Our target was the CRISPR-associated endoribonuclease Cas2 from an unclassified member of candidate division Zixibacteria: MYYLVSYDIADNKQRGRAAKILDDYGSRVQKSVFEIAGLSDEMWKNCLARLNKYVKLGDEDSIRIYLMCETCRGKVQVIGKGPAPMESPDVIII

We started from this 92-residue minibinder: NLKELLKRLRKEGKPVTLEEAKEVFNQAKKEGKSDKEAFRLARKALFRLNPPKEALELTKKVLKELIGESKEGKKEMAEMKDIYKDDPIFNQ

Modelled complex:
């Protein structure tokens, strides 16, 4: 239950809506990339429903969702001074 | 501490109450987090464990009661109103 969500949305309003919705459930780790982990299936479905309803995607826009195992997440490397990857569900809210 | 509080709420799995969301905010502030970050933590606890309508209502209450009419509070309220206006979950 660990998701990496990356979006490429041209319209500023729609991009802001995507970011705001994702920020309710996860943490921004890059400008257009969020990490979401430790979310119940019900609350994940709520997140997806909000993205589908509020974010109007143009012809070249997309939201990509990658499922990642817990072990693989723990091996993510960061080059530079950006935020560290989420380590576990208990840490994600912080 | 904040981490133990968040772990308890997650393990219980029950909807987060207004008092519990305020506790998250206050504990984050006690541990040195800004108003903005403390609010984000309380909001996440609410949305991750509550149905969306209840989460939004309680988030507004936390914002009004603990941050009030500050510049940050007005900005957050405006952003929530924008989502609420167009969110079919909230327009039923």
């Amino acid at each position: 239950m660990y998701y990496l969500v990356s979006y490429d949305i041209a319209d500023n309003k729609q991009r802001g809506r995507a970011a705001k919705i994702l920020d309710d459930y996860g943490s921004r780790v890059q400008k257009s990339v969020f990490e979401i982990a430790g979310l119940s299936d019900e609350m994940w479905k709520n997140c997806l429903a909000r993205l589908n309803k509020y974010v109007k995607l143009g012809d070249e826009d997309s939201i990509r969702i990658y499922l990642m195992c817990e072990t693989c997440r723990g091996k993510v490397q960061v080059i530079g001074k950006g935020p560290a990857p989420m380590e576990s569900p208990d840490v994600i809210i912080i | 501490n904040l981490k133990e509080l968040l772990k308890r709420l997650r393990k219980e799995g029950k909807p987060v109450t207004l008092e519990e969301a305020k506790e998250v905010f206050n504990q984050a502030k006690k541990e040195g987090k800004s108003d903005k970050e403390a609010f984000r933590l309380a909001r996440k606890a609410l949305f991750r464990l509550n149905p969306p309508k209840e989460a939004l209502e309680l988030t507004k209450k936390v914002l009004k009661e603990l941050i009030g009419e500050s510049k940050e509070g007005k900005k957050e309220m405006a952003e929530m109103k924008d989502i609420y206006k167009d969110d079919p979950i909230f327009n039923q």

The site included the target's basic K13, R17 and K20, its acidic D23 and D24, a surface around Y25, R50 and Y54, and a hydrophobic tail from V91 to I94. The binder laid helix 1 against the tail, helix 3 across the acidic pair and helix 5 beside K20. Every structure here was computed, and every effect on binding was a prediction from a modelled interface, with nothing measured.

In round one, the binder change D86Q left the calculation indifferent. This loop aspartate had formed a salt bridge with the target's R17, whereas neutral glutamine found no lasting partner. The bridge seemed dispensable, and we kept the starting design.

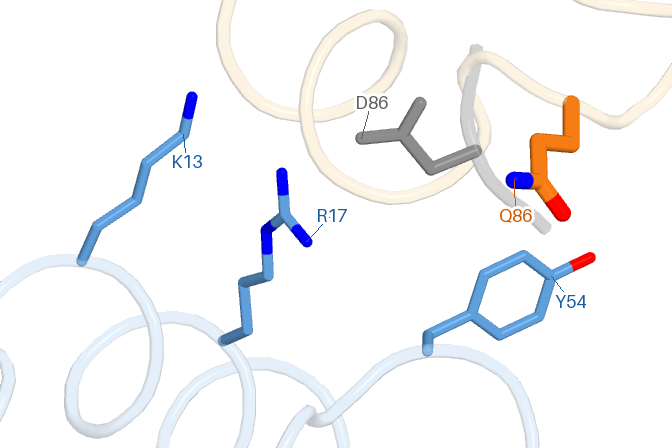
D86Q near the target's K13, R17 and Y54, with the old side chain gray, the new one orange and target residues blue. Here and below, any dashes link polar atoms that lie close in one sampled model; the text counts only contacts that most of the models share.

Round two, K44V+R48Y in helix 3, was disfavored. The binder's K44 had hydrogen-bonded to the target backbone at G26, and its R48 at Y25, A37 and G38. The variant could not be placed reliably, perhaps because neither replacement could mimic those long, charged donors.

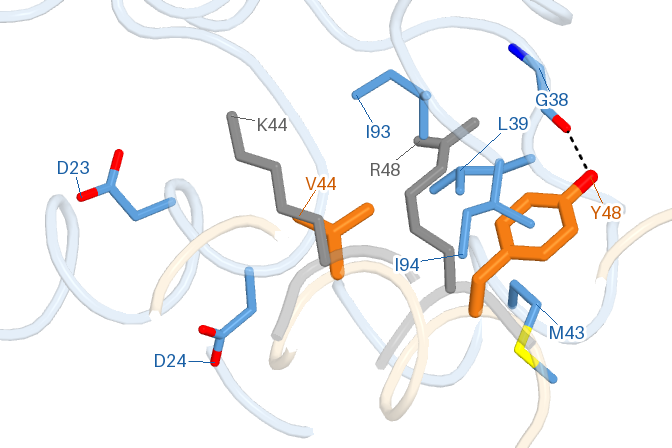
K44V+R48Y among the target's D23, D24, G38, L39, M43, I93 and I94.

Round three brought K33L+F47L, which the calculation disfavored. Loop position 33 had no steady contact either way. In helix 3, phenylalanine had rested against the target's D24, and leucine touched both D24 and Y25, so these contacts offered no clear explanation.

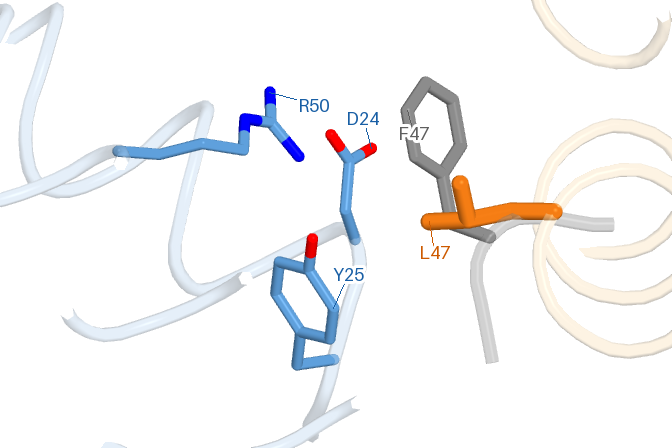
F47L beside the target's D24, Y25 and R50.

In round four, K7E+R40E was favored. Position 7 in helix 1 lost its contact with the target's D90, while position 40 in helix 3 traded a salt bridge with the target's D23 for a like-charge encounter. Neither looked helpful locally, but the binder's F47 and P52 now met the target's R50, and its D82 paired with the target's K13. Perhaps a more negative binder suited these basic surroundings. This became the best design so far.

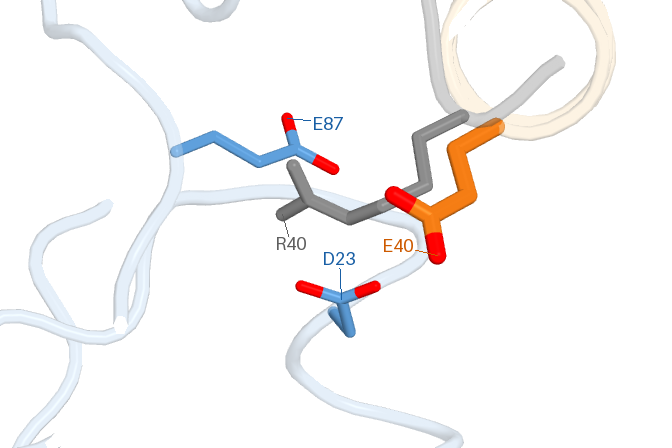
R40E with the target's D23 and E87.

K44G+N50P, in round five, was strongly disfavored. The binder's K44 had bonded to the target backbone at D23 and G26 and paired with D23's charge, while its loop residue N50 had only grazed the target. No dependable pose emerged. Losing the lysine was a plausible cause, though proline might also have distorted the loop.

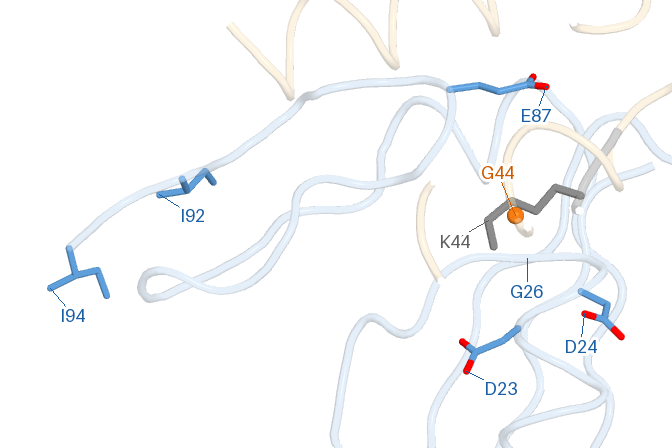
K44G among the target's D23, D24, G26, E87, I92 and I94.

Round six put L6Y+R10E into helix 1, and the calculation disfavored it. Both original residues had leaned on the target's I94, the arginine also bonding to its backbone. Tyrosine lay against the target's I92 instead, and glutamate merely brushed G38, suggesting a poorer fit to the tail.

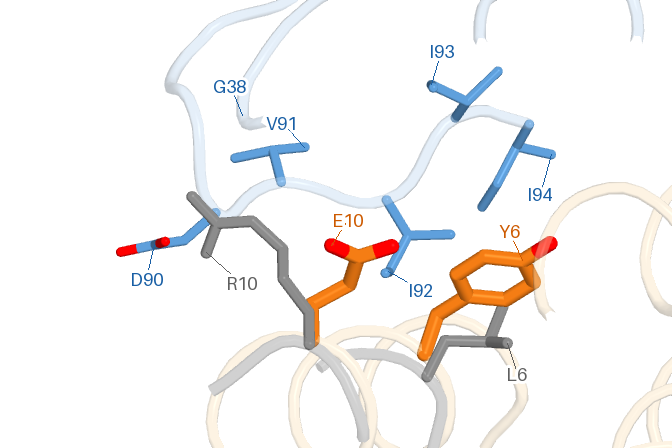
L6Y+R10E beside the target's G38 and D90 through I94.

Round seven, E7D+P51N, was disfavored. Position 7 had no steady partner in either form, and loop position 51 stayed at the fringe, near the target's M43. Elsewhere, salt bridges to the target's K13 and K20 disappeared while another formed with R50, leaving the cause unclear.

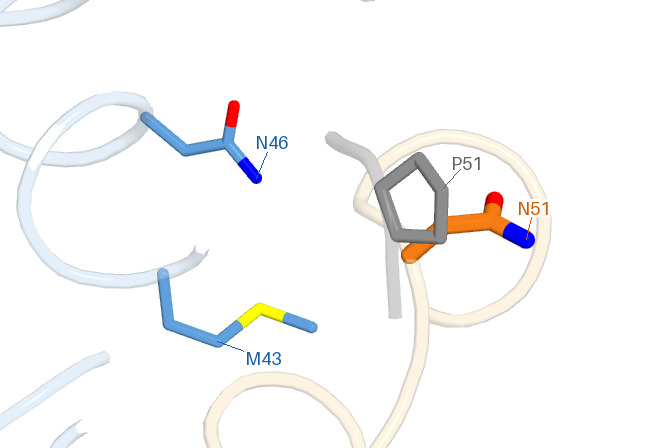
P51N near the target's M43 and N46.

In round eight came K3L+I83F, disfavored by the calculation. Position 3 in helix 1 made no lasting contact. In helix 5, phenylalanine kept isoleucine's contacts with the target's R17, K20 and Y54 and added I21, but the binder's K44 lost its bond to the target's G26. The larger ring may have nudged the binder out of place.

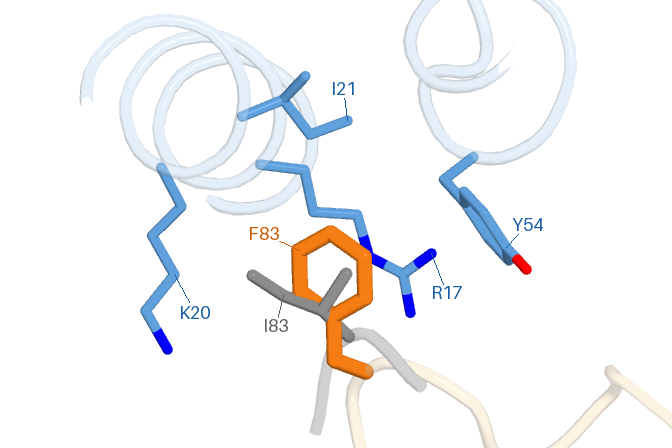
I83F among the target's R17, K20, I21 and Y54.

Round nine tested R48L alone, and it was disfavored. Arginine had hydrogen-bonded to the target backbone at Y25, A37, G38 and I94. Leucine still nestled against the target's Y25 and reached I93, but its side chain could donate no hydrogen bonds. Hydrophobic contact apparently could not replace that network.

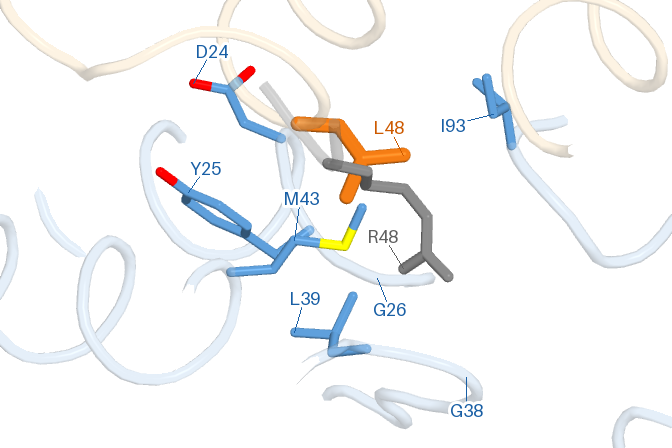
R48L with the target's D24, Y25, G26, G38, L39, M43 and I93.

Round ten combined K3L+E79D, and the calculation favored it. This time the leucine reached the target's V91. In helix 5, the shorter aspartate stayed against the target's K20, though without glutamate's salt bridge in this model. Extra hydrophobic cover for the tail may have helped, but neither change was tested alone. Both went forward into the best design so far.

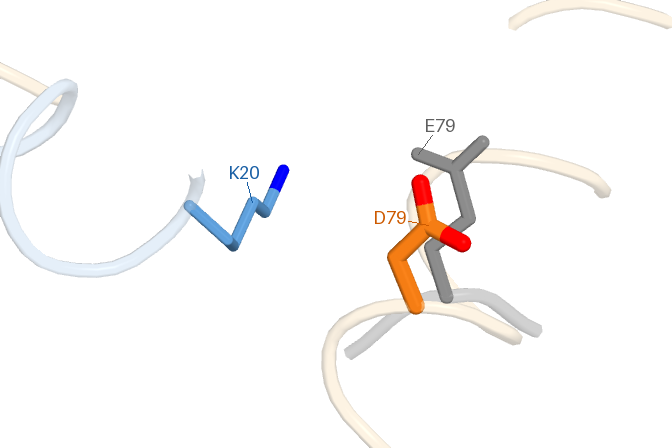
E79D next to the target's K20.

F47W, in round eleven, was favored. Tryptophan preserved phenylalanine's contacts with the target's D24, Y25 and R50 and added a hydrogen bond to D24. A broad ring carrying an NH donor probably suited this partly polar surface. The best design so far now included W47.

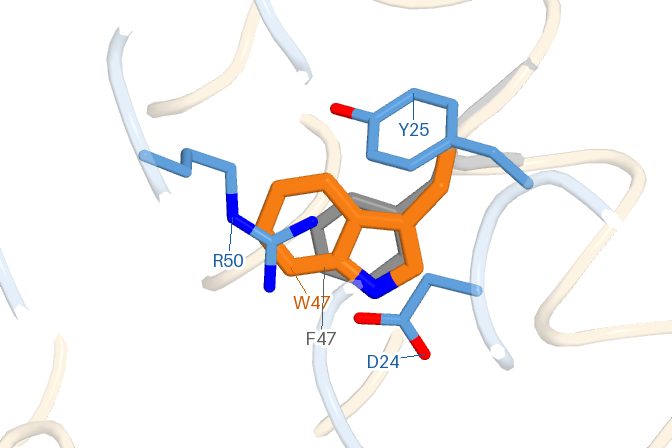
F47W against the target's D24, Y25 and R50.

Round twelve, L6I+W47F, was heavily disfavored. Restoring phenylalanine removed the hydrogen bond to the target's D24 and the contact with R50, while isoleucine at position 6 kept the target's I94 but lost I93. The previous round suggested that removing tryptophan explained some of the loss, and a poorer fit at the tail may have added to it.

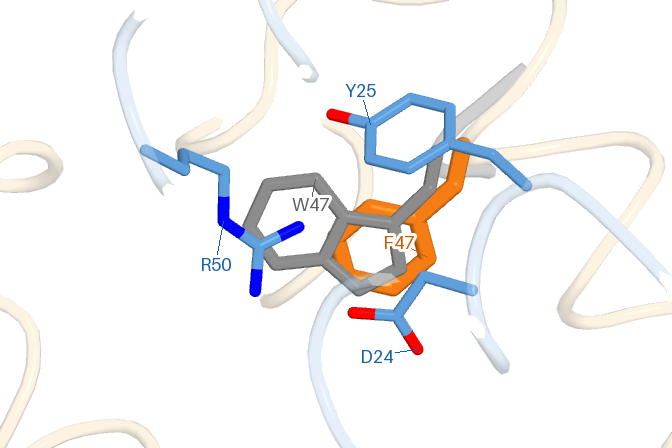
W47F beside the target's D24, Y25 and R50.

In round thirteen, Y84H was neither favored nor disfavored. This helix 5 position lost its hydrogen bond to the target's R50 but still lay against Y54, so a smaller ring seemed sufficient. We kept the tyrosine.

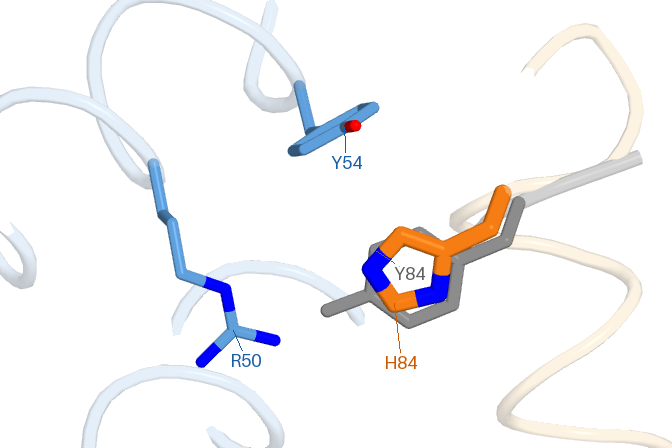
Y84H with the target's R50 and Y54.

Round fourteen's D82E made little difference to the calculation. Either acid in helix 5 formed salt bridges with the target's K13 and R17, whose flexible side chains could presumably accommodate the extra length. Aspartate stayed.

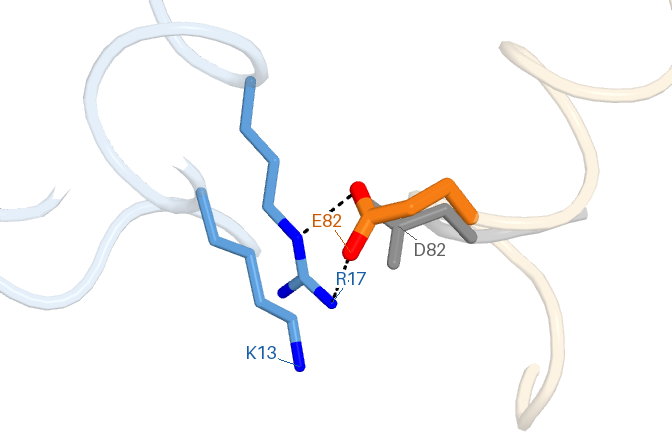
D82E facing the target's K13 and R17.

With I83V in round fifteen, the calculation came out about even. Valine, though smaller, still touched the target's R17, K20 and Y54, which probably explained the tolerance. The change was not carried forward.

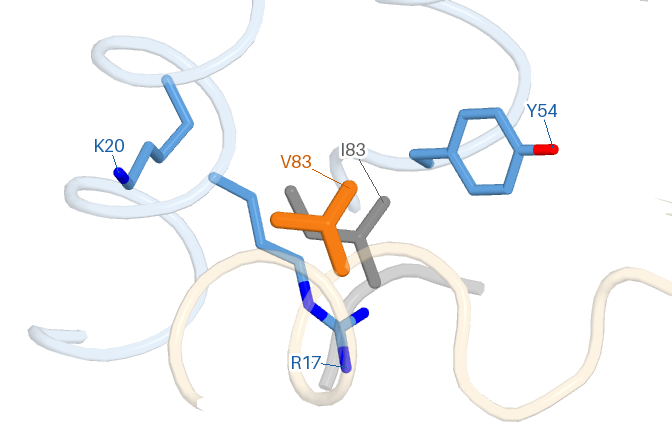
I83V among the target's R17, K20 and Y54.

Round sixteen, L6Y+D82T, was strongly disfavored. Tyrosine retained contact with the target's I93 but lost I94, and the binder's R10 lost its bond to the tail's backbone. Threonine kept a backbone hydrogen bond to the target's R17 but had no charge to pair with K13 or R17. Either disruption, or both, could have mattered.

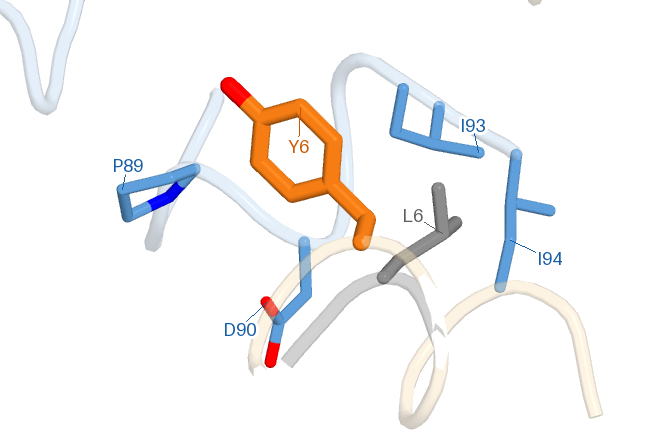
L6Y near the target's P89, D90, I93 and I94.

In round seventeen, L41F drew no clear preference from the calculation. Both side chains only skimmed the target's I94 from helix 3, so the added bulk apparently found little to engage. Leucine remained.

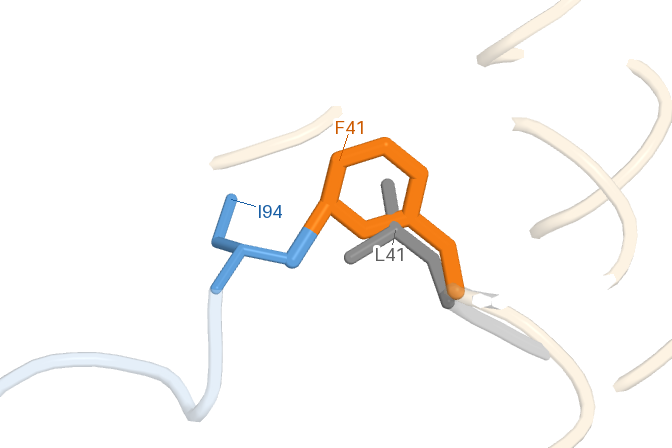
L41F beside the target's I94.

Round eighteen introduced E7P+K44P, which the calculation disfavored by a wide margin. By now the binder's E7 rested on the target's I93, and its K44 still bonded to the target's D23 and G26. The variant had no trustworthy placement. Proline, lacking a backbone NH, could have disrupted both helices as well as removing these contacts.

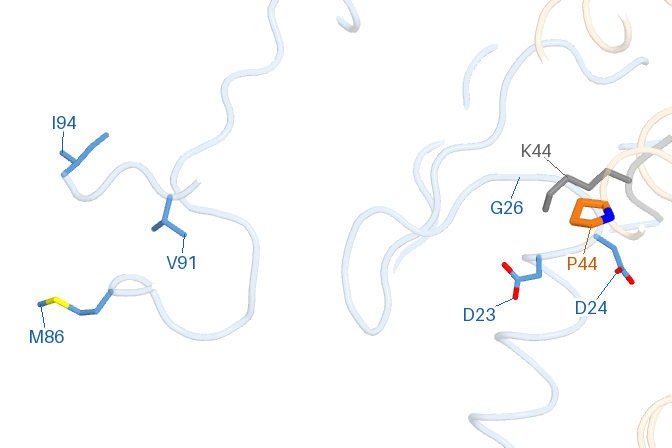
K44P among the target's D23, D24, G26, M86, V91 and I94.

In round nineteen, R43Y+K85R was strongly disfavored. In helix 3, R43 had formed salt bridges with the target's D23 and D24, whereas tyrosine hydrogen-bonded to the target's D24 and R50. The pose shifted, and the binder's K44 lost its bonds to the target's D23. Loop position 85 stayed positive beside the target's K13 and R17, making the lost arginine the likelier cause, though it was not isolated.

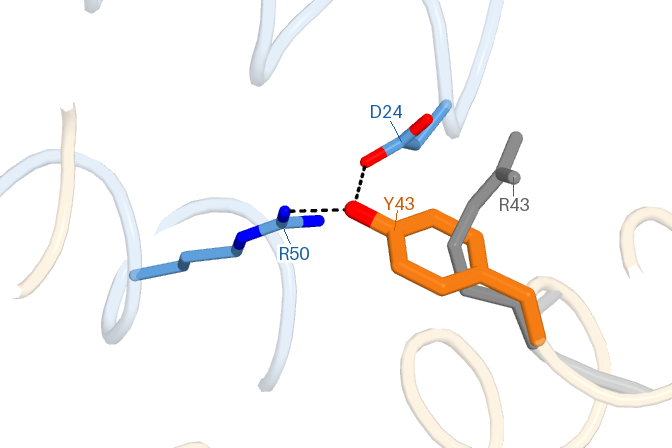
R43Y near the target's D24 and R50, with the old binder laid onto the new pose.

The best design overall came from round eleven. It carried K3L+K7E+R40E+F47W+E79D and was strongly favored by the calculation over the start: NLLELLERLRKEGKPVTLEEAKEVFNQAKKEGKSDKEAFELARKALWRLNPPKEALELTKKVLKELIGESKEGKKEMADMKDIYKDDPIFNQ

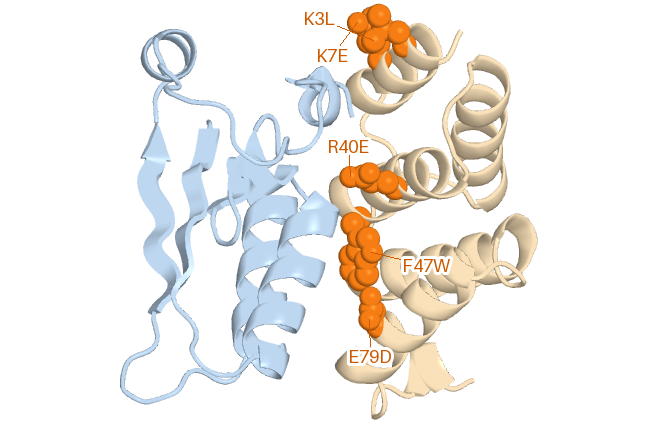
The whole final complex, with the target pale blue, the binder pale orange and side chains that differ from the start as orange spheres.

So what did this target want from a binder? At the centre, the predictions favored long, positive hydrogen-bond donors on helix 3: R43 for the target's acidic pair, and K44 and R48 for its exposed backbone. Of these, only R48 was tested alone. They also favored tryptophan at binder position 47, joining broad packing with a bond to the target's D24.

On the flanks, the favored design covered the target's hydrophobic tail with the binder's L3 and L6, while R10 bonded to the tail's backbone. It met the target's basic patch with acids at binder positions 79 and 82 and a compact hydrophobic side chain at 83. Either acid served at 82, isoleucine or valine at 83, and tyrosine or histidine at 84.

The predictions argued against stripping the central donors and, on the evidence of paired changes, against tyrosine at binder position 6, phenylalanine at 83, or glycine and proline at helical contact positions. Yet they favored glutamates at 7 and 40 together despite a sacrificed salt bridge, so each contact had to be judged as part of the whole interface.